A binder for this site on a DUF1801 domain-containing protein from Bacilli faces a mixed chemical problem. Helices and a neighbouring strand present greasy side chains among polar and charged ones, and the binder has to cover the former without leaving the latter cut off from water or a partner.

The target sequence: MENEEVIAFIDNLGADWQVQLAKQLREMVHRTIPSVEERIQYKKPHFLKNGHYAAVISPSKDAIAFMIMNASGD

The starting nanobody (VHH): QVQLVESGGGLVQPGGSLRLSCVDSRSITDNFLANWYRQAPGKERELVAALFRGSLEFYADSVKGRFTISRDNAKNTVYLQMRDLKPEDTAVYYCNLIDVTTGRMSPWGQGTQVTVSS

Predicted complex (target, then binder):
Amino acid sequence: MENEEVIAFIDNLGADWQVQLAKQLREMVHRTIPSVEERIQYKKPHFLKNGHYAAVISPSKDAIAFMIMNASGD
Amino acid sequence: QVQLVESGGGLVQPGGSLRLSCVDSRSITDNFLANWYRQAPGKERELVAALFRGSLEFYADSVKGRFTISRDNAKNTVYLQMRDLKPEDTAVYYCNLIDVTTGRMSPWGQGTQVTVSS
């Protein structure tokens, strides 16, 4: 589900490439994990399925890290 | 940690083509988010392209339609095919791999220089 706080966080990343990659990663998570919920936690976007963490986008100056919990088969 | 090795750069005229390679001693699997970045003198490093499985293929607007990212897991190699090169593409190019099962990013390699001039 869309979350204005997550959208605003991504839109305020410092470089255009960060904004664009983070948006693409967020779209991919929603495409891959139906009915995923999103929120800002620990100053970065977290994605939850049925209350369990499923993915995290971790932006930094040099790169955007990305983690998928239970990545098998996805 | 393992060091990535970029290669394939060189001097080309505008309109030319180059194919960059990035080799990692680790087994590159579908669990890696592959990226190409570039850094021109006096500028910050910027993302050029990213690839994750069949789910994400991203290009910066400045290179869209001209560059193609790909990978060959059997050879532990990520590629960047560059066509219709412009002077603005002049930079050191770096690849970067992120293991999505851990969120860990590879250390940066030395990069490979691409120079586009007449």
């Amino acid at each position: 589900m869309e979350n204005e706080e997550v959208i605003a966080f991504i839109d305020n990343l410092g470089a255009d490439w960060q904004v664009q990659l983070a948006k693409q990663l967020r779209e991919m998570v929603h495409r891959t994990i139906p009915s995923v919920e999103e929120r800002i936690q620990y100053k970065k976007p977290h994605f939850l399925k049925n209350g369990h963490y499923a993915a995290v986008i971790s932006p930094s100056k040099d790169a955007i890290a990305f983690m998928i919990m239970n990545a098998s088969g996805d | 940690q393992v060091q990535l090795v970029e290669s394939g750069g060189g001097l080309v005229q505008p309109g030319g083509s180059l194919r960059l390679s990035c080799v990692d001693s680790r087994s590159i699997t579908d669990n890696f988010l592959a990226n190409w970045y570039r850094q021109a003198p006096g500028k910050e490093r910027e993302l050029v392209a990213a690839l994750f499985r069949g789910s994400l293929e991203f290009y910066a607007d400045s290179v869209k339609g001209r560059f193609t990212i790909s990978r060959d897991n059997a050879k532990n190699t990520v590629y960047l095919q560059m066509r219709d090169l412009k002077p603005e593409d002049t930079a050191v190019y770096y690849c970067n791999l992120i293991d999505v099962t851990t969120g860990r990013m590879s250390p940066w390699g030395q990069g490979t220089q691409v120079t586009v001039s007449s």

Every structure and outcome here is computed by a model, and none is measured. Numbering is sequential along each chain, with no antibody scheme, and replacements are always in the binder.

At the start, the binder's framework residues Y37 and L47 meet target W17. In CDR2, F52, S55 and L56 gather around target M28, while F58 lies against target Q20 and Q24. In CDR3, I98, V100 and M105 follow the target strand from A63 to I68.

## Variant 1

What does V100->M do in CDR3? It is predicted to be strongly deleterious. V100 rests against target F66 and I68 and shares a backbone hydrogen bond with I68, whereas the methionine variant cannot be placed reliably. A longer side chain may fit poorly where the backbones run so close.

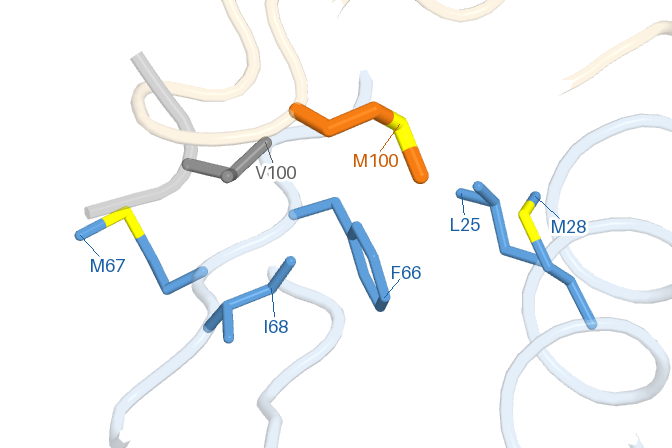
V100->M, with the old side chain gray, the new one orange, and target L25, M28, F66, M67 and I68 blue. The close-ups each come from a single predicted structure, whose polar contacts are dashed; the description keeps to bonds found in a majority of the models.

## Variant 2

How does N31->D/L56->I, in CDR1 and CDR2, compare with the start? It comes out ahead in the prediction, and both replacements are carried forward. Binder position 31 only grazes target A71 before and after, while I56 gives up the contacts of L56 with target Q24, L25 and M28.

The pose shifts. Binder E44 now touches target D16 and hydrogen bonds to its backbone, despite their like charges. Binder Y37, L47 and S55 lose contact with target A63, W17 and M28, respectively. The new seating may explain the gain, but neither replacement can be credited alone.

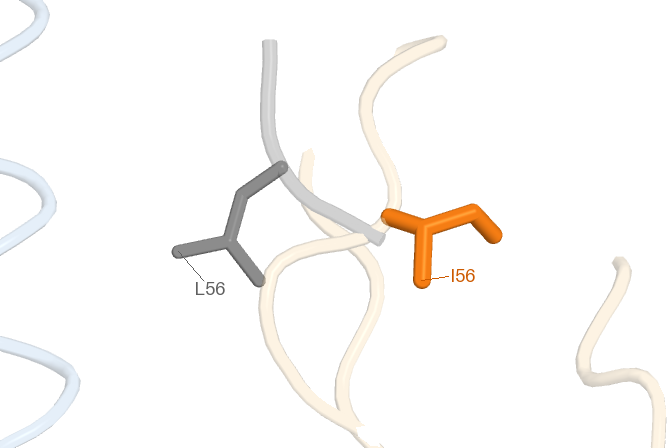
L56->I, with the old binder laid onto the new pose and no target residue near enough to draw.

## Variant 3

What follows from F58->L in CDR2? It is expected to hurt badly relative to the best design so far. F58 lies against target Q24, and with leucine no dependable complex emerges. A flat ring probably covers this part of the helix better than a smaller, branched group.

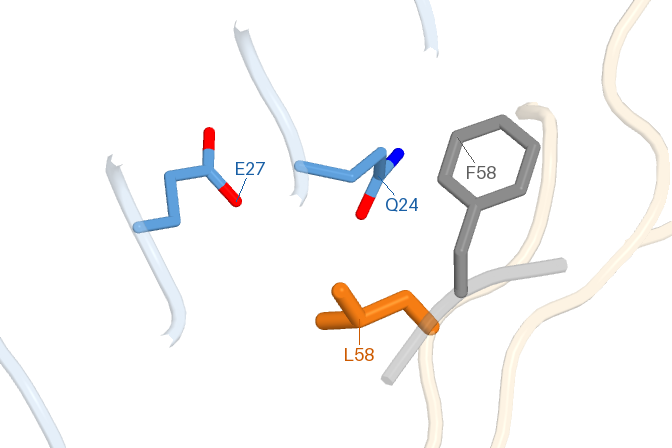
F58->L beside target Q24 and E27.

## Variant 4

How does V100->M fare in the shifted pose? It again falls far behind in the prediction. Valine still has its contacts with target F66 and I68, including the backbone bond, and methionine again leaves the placement uncertain. The preference seems to be local to the strand.

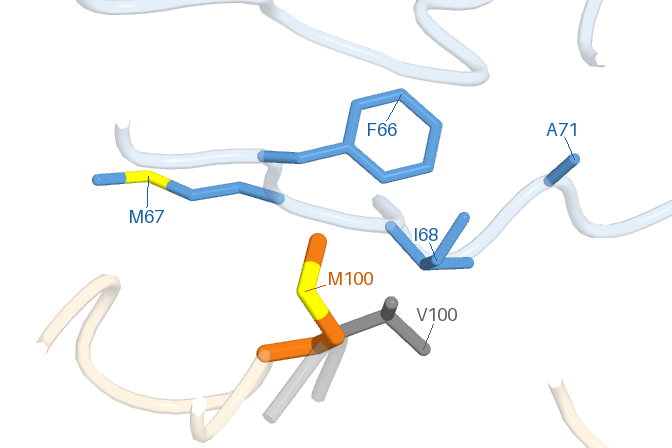
V100->M near target F66, M67, I68 and A71.

## Variant 5

Does F58->R/I98->T, spanning CDR2 and CDR3, help or hurt? The pair is expected to hurt greatly. Binder F58 touches target Q24 and binder I98 touches target F66, but the variant finds no convincing position. Both replacements make a hydrophobic side chain more polar, so either could be responsible.

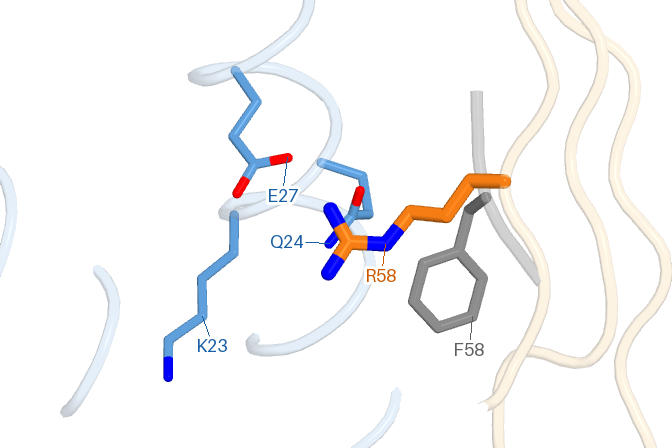
F58->R near target K23, Q24 and E27, with the variant laid onto the earlier pose.

## Variant 6

What is the effect of R53->G in CDR2? The prediction puts it far behind. R53 only brushes target A71, so contacts do not explain why the complex becomes uncertain. One possibility is that glycine loosens the loop that presents the neighbouring binder residue F52.

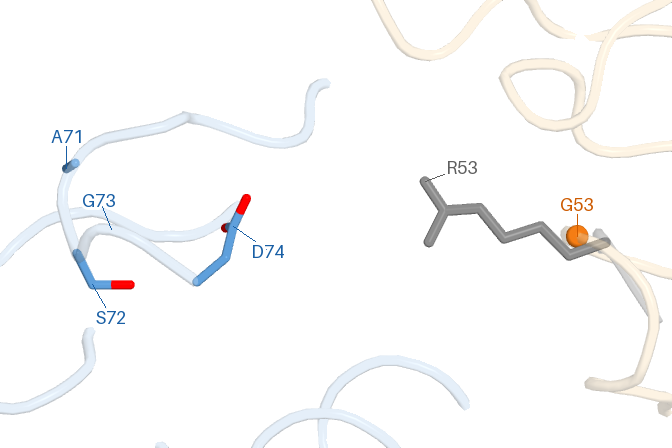
R53->G near target A71, S72, G73 and D74.

## Variant 7

How does CDR3 respond to D99->L/M105->F? The combination is predicted to be highly deleterious. D99 scarcely reaches target F66, while M105 nestles among target W17, A63 and I64. The variant has no reliable pose. A rigid ring might crowd the methionine's niche, or losing aspartate might alter the loop.

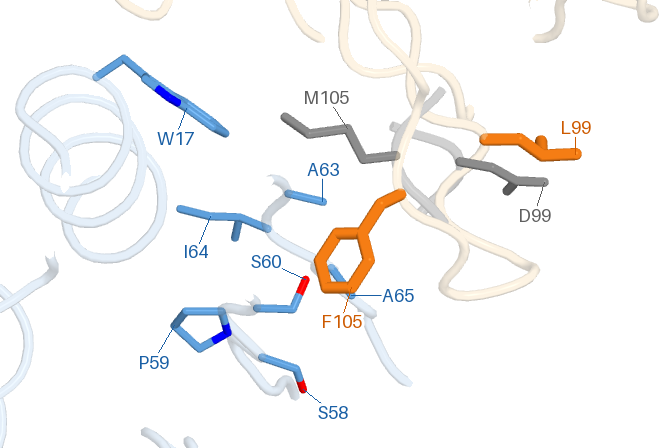
D99->L/M105->F laid onto the earlier pose, with target residues including W17, A63, I64 and A65.

## Variant 8

Where does F52->D/E57->L leave CDR2? It comes out far behind in the prediction, with no trustworthy placement. F52 covers target M28 and I68, and E57 touches target M28 and forms a salt bridge with target R31. Putting a carboxylate against two greasy side chains is a plausible cost, although this pair does not isolate it.

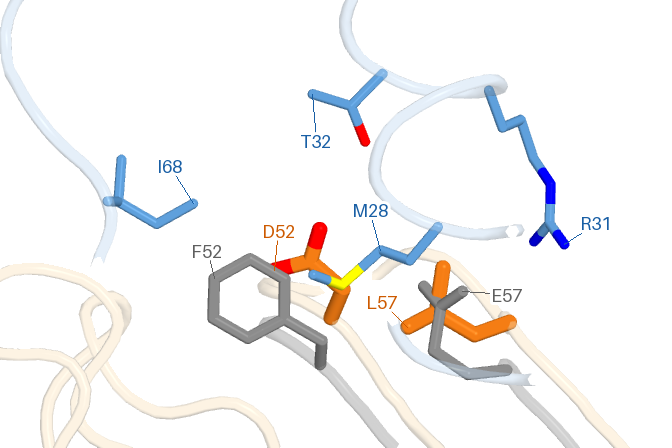
F52->D/E57->L among target M28, R31, T32 and I68.

## Variant 9

What happens with M105->Q in CDR3? It is expected to hurt severely. Methionine's contacts with target W17, A63 and I64 give way to an unresolved complex. Glutamine has a similar length but ends in a polar amide, which suggests that this niche needs hydrophobic character as well as reach.

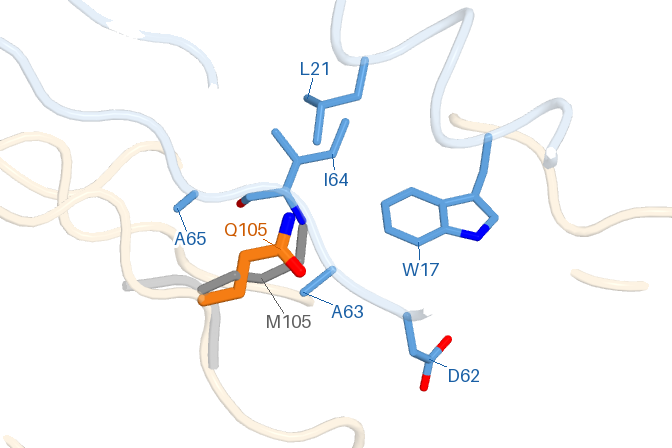
M105->Q laid onto the earlier pose, with target residues including W17, L21, A63 and I64.

## Variant 10

How does the CDR2 pair R53->K/E57->T perform? It is predicted to be very deleterious. R53 skims target A71, and E57 engages target M28 and R31, but their successors cannot be located with confidence. Lysine keeps the charge without arginine's flat, hydrogen-bonding head, and threonine may be too short to cover target M28. Either could matter.

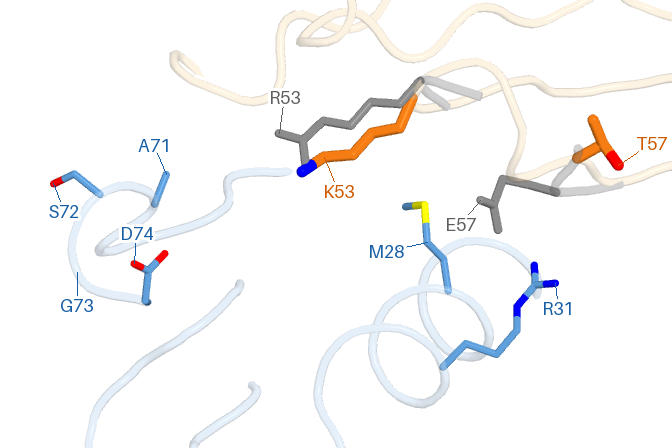
R53->K/E57->T with target M28, R31 and A71 through D74.

## Variant 11

What comes of I98->L/T101->F in CDR3? This variant trails far behind in the prediction and lacks a settled pose. I98 leans on target F66, and T101 lightly touches target M67 and A71. Altered branching at the first position or added bulk at the second could disturb the fit along the strand.

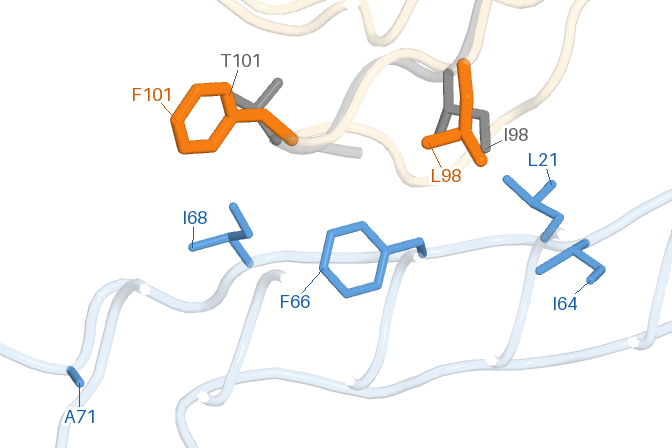
I98->L/T101->F near target L21, I64, F66, I68 and A71.

## Variant 12

What does R53->L/T101->D do across CDR2 and CDR3? It is expected to hurt a great deal. Both original residues only graze the target near A71, so contacts say little about why no clear complex forms. The binder becomes more negative, which might be unfavorable near target D74.

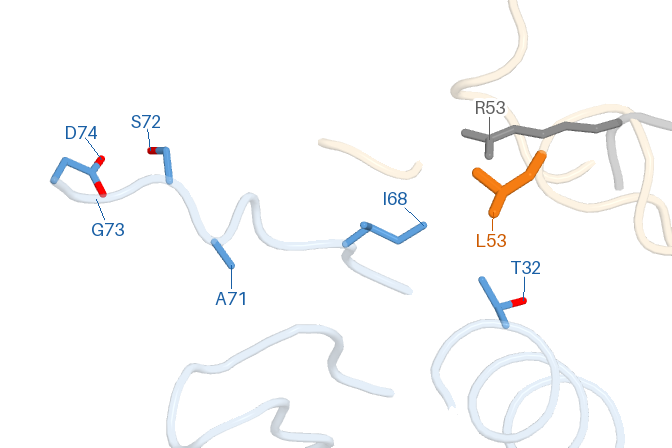
R53->L with target T32, I68 and A71 through D74.

## Variant 13

What is the effect of A50->V in CDR2? It is predicted to be beneficial and joins the best design so far. Alanine has no steady target contact, whereas valine just reaches target L21. Elsewhere, binder L33 gains contact with target M28, and binder R53 hydrogen bonds to the backbone of target A71. The extra methyl groups may fill spare room and settle the nearby loops.

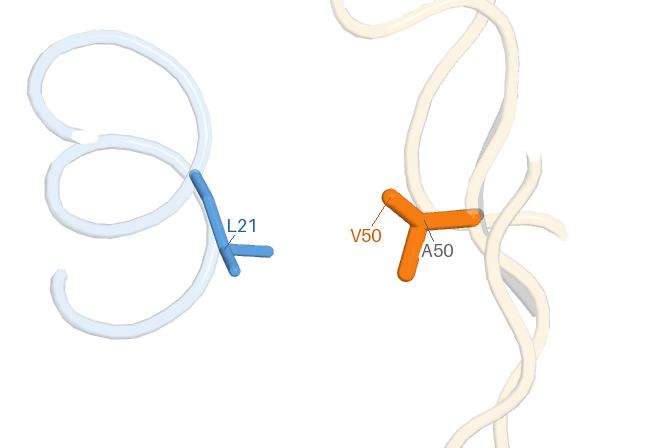
A50->V beside target L21.

## Variant 14

Does F32->Q/E57->L, in CDR1 and CDR2, help or hurt? It is expected to help, and both replacements are kept. Neither F32 nor Q32 has a steady target contact. L57 stays against target M28 but gives up the salt bridge to target R31. Binder L33 moves from target M28 to L25, binder L47 regains target W17, and binder E44 loses its hydrogen bond to target D16.

Leucine may suit the greasy methionine, though the credit cannot be divided. The salt bridge appears dispensable here, which points suspicion in variant 8 toward F52->D.

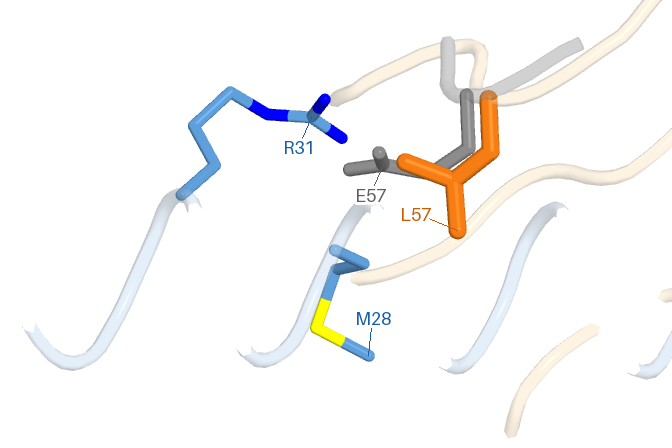
E57->L beside target M28 and R31.

## Variant 15

How does F52->Q fare in CDR2? It comes out behind the best design so far in the prediction. Glutamine retains the ring's contact with target M28 but loses I68. Binder L33 also leaves target L25, while binder E44 recovers its bond to the backbone of target D16. The ring's value seems to lie in bridging helix and strand with nonpolar surface.

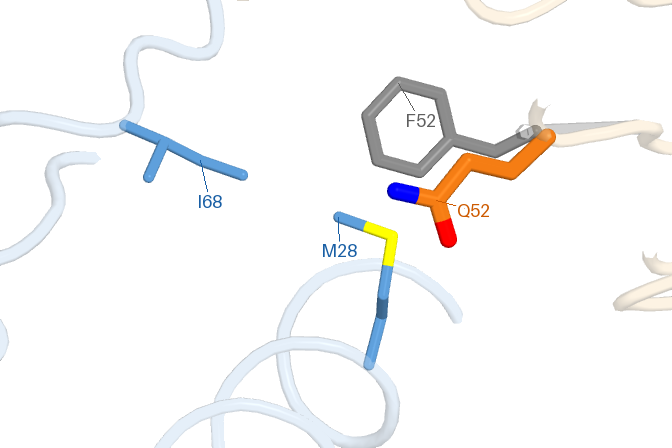
F52->Q beside target M28 and I68.

## Variant 16

What follows from F58->L/M105->W, in CDR2 and CDR3? Together they are predicted to be strongly deleterious. F58 now covers target Q20 and Q24, M105 sits among target W17, A63 and I64, and the variant has no credible placement. F58->L has already fared badly alone, so any further cost from tryptophan's bulk is uncertain.

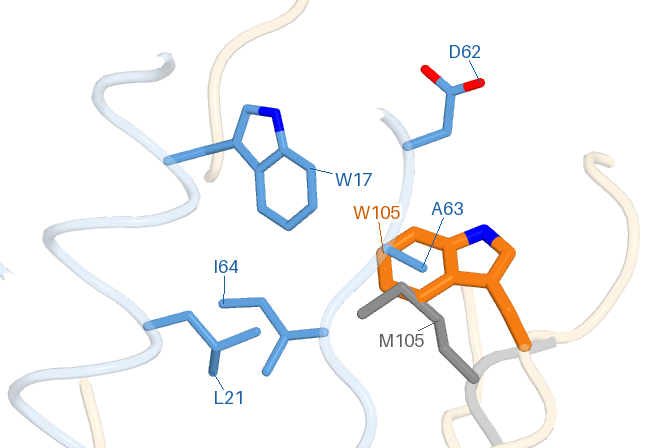
M105->W near target W17, L21, D62, A63 and I64.

## Variant 17

What happens with F52->R in CDR2? It is expected to hurt considerably. The ring's contacts with target M28 and I68 give way to an uncertain pose. Along with the aspartate and glutamine variants, this suggests that the patch disfavors polar groups, especially charged ones.

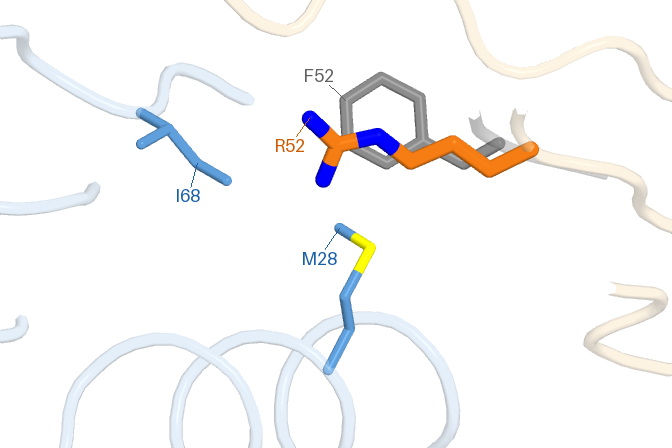
F52->R beside target M28 and I68.

## Variant 18

How does N35->H/L57->F, in CDR1 and CDR2, compare? It lands far behind in the prediction. Binder position 35 grazes target L21 either way, but F57 loses leucine's contact with target M28. Binder L33 switches from target L25 to M28, binder L47 trades target W17 for a backbone hydrogen bond to target Q20, and binder F58 loses that glutamine. Either larger side chain may be nudging the interface out of place.

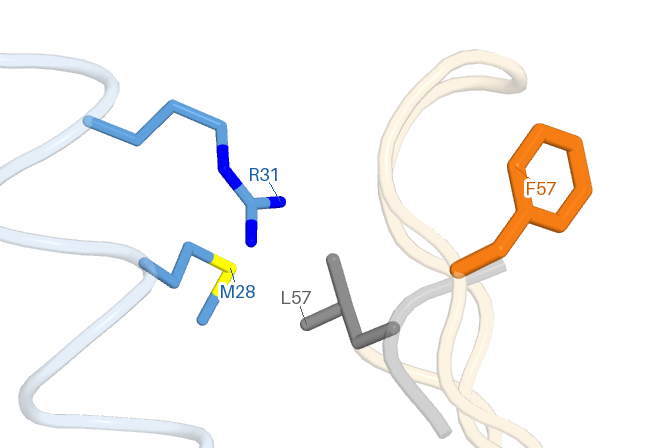
L57->F near target M28 and R31.

## Variant 19

What does V100->T/M105->L do in CDR3? It is predicted to be markedly deleterious. T100 keeps valine's contacts with target F66 and I68, including the backbone bond. L105 holds target I64 and gains A65, but loses W17 and A63. The backbone hydrogen bond between binder G103 and target F66 also disappears. Leucine's shorter reach is a plausible cause, though threonine's hydroxyl in greasy surroundings could contribute.

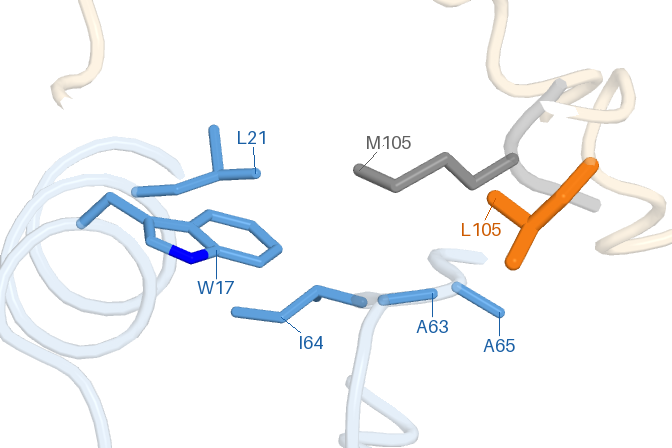
M105->L near target W17, L21, A63, I64 and A65.

## The final design

The overall best is variant 14, which carries N31->D/F32->Q/A50->V/L56->I/E57->L and comes out far ahead of the start in the prediction, with a confidently modelled interface.

Its sequence: QVQLVESGGGLVQPGGSLRLSCVDSRSITDDQLANWYRQAPGKERELVAVLFRGSILFYADSVKGRFTISRDNAKNTVYLQMRDLKPEDTAVYYCNLIDVTTGRMSPWGQGTQVTVSS

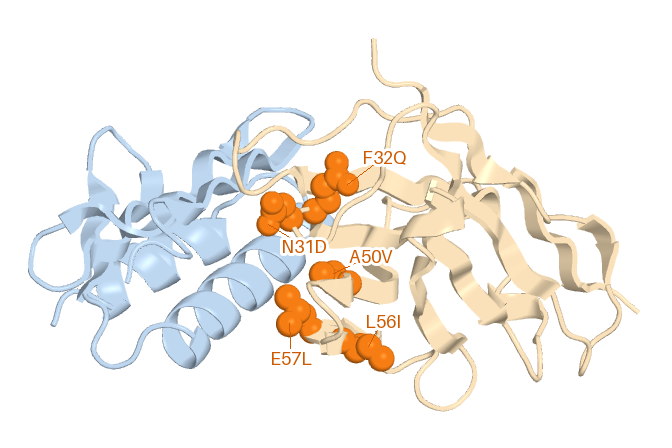
The whole final complex, with the target pale blue, the binder pale orange and the side chains that differ from the start as orange spheres.

## What this target wants

Along the target strand, the predictions favor backbone pairing backed by fitted hydrophobic side chains. Binder V100 and G103 hydrogen bond to target I68 and F66, respectively, while binder L33, I98 and V100 cover F66. Compact valine is preferred at binder position 100, and flexible, nonpolar methionine at 105. That methionine joins binder framework residues Y37, R45, L47 and W108 around target W17, and W108 also bonds to the backbone of target D62.

On the helical side, the predictions favor aromatic rings at binder position 52, bridging target M28 and I68, and at 58, over target Q20 and Q24. Valine suits binder position 50, and leucine at 57 can cover target M28 without a salt bridge.

In the binder, they disfavor polar or charged groups at 52, glutamine at 105, leucine at 58 and methionine at 100. Rings at 57, 101 or 105 are suspect, though seen only in paired replacements. Binder R53 is also best retained: despite its light contact, every variant that replaces it falls far behind in the prediction.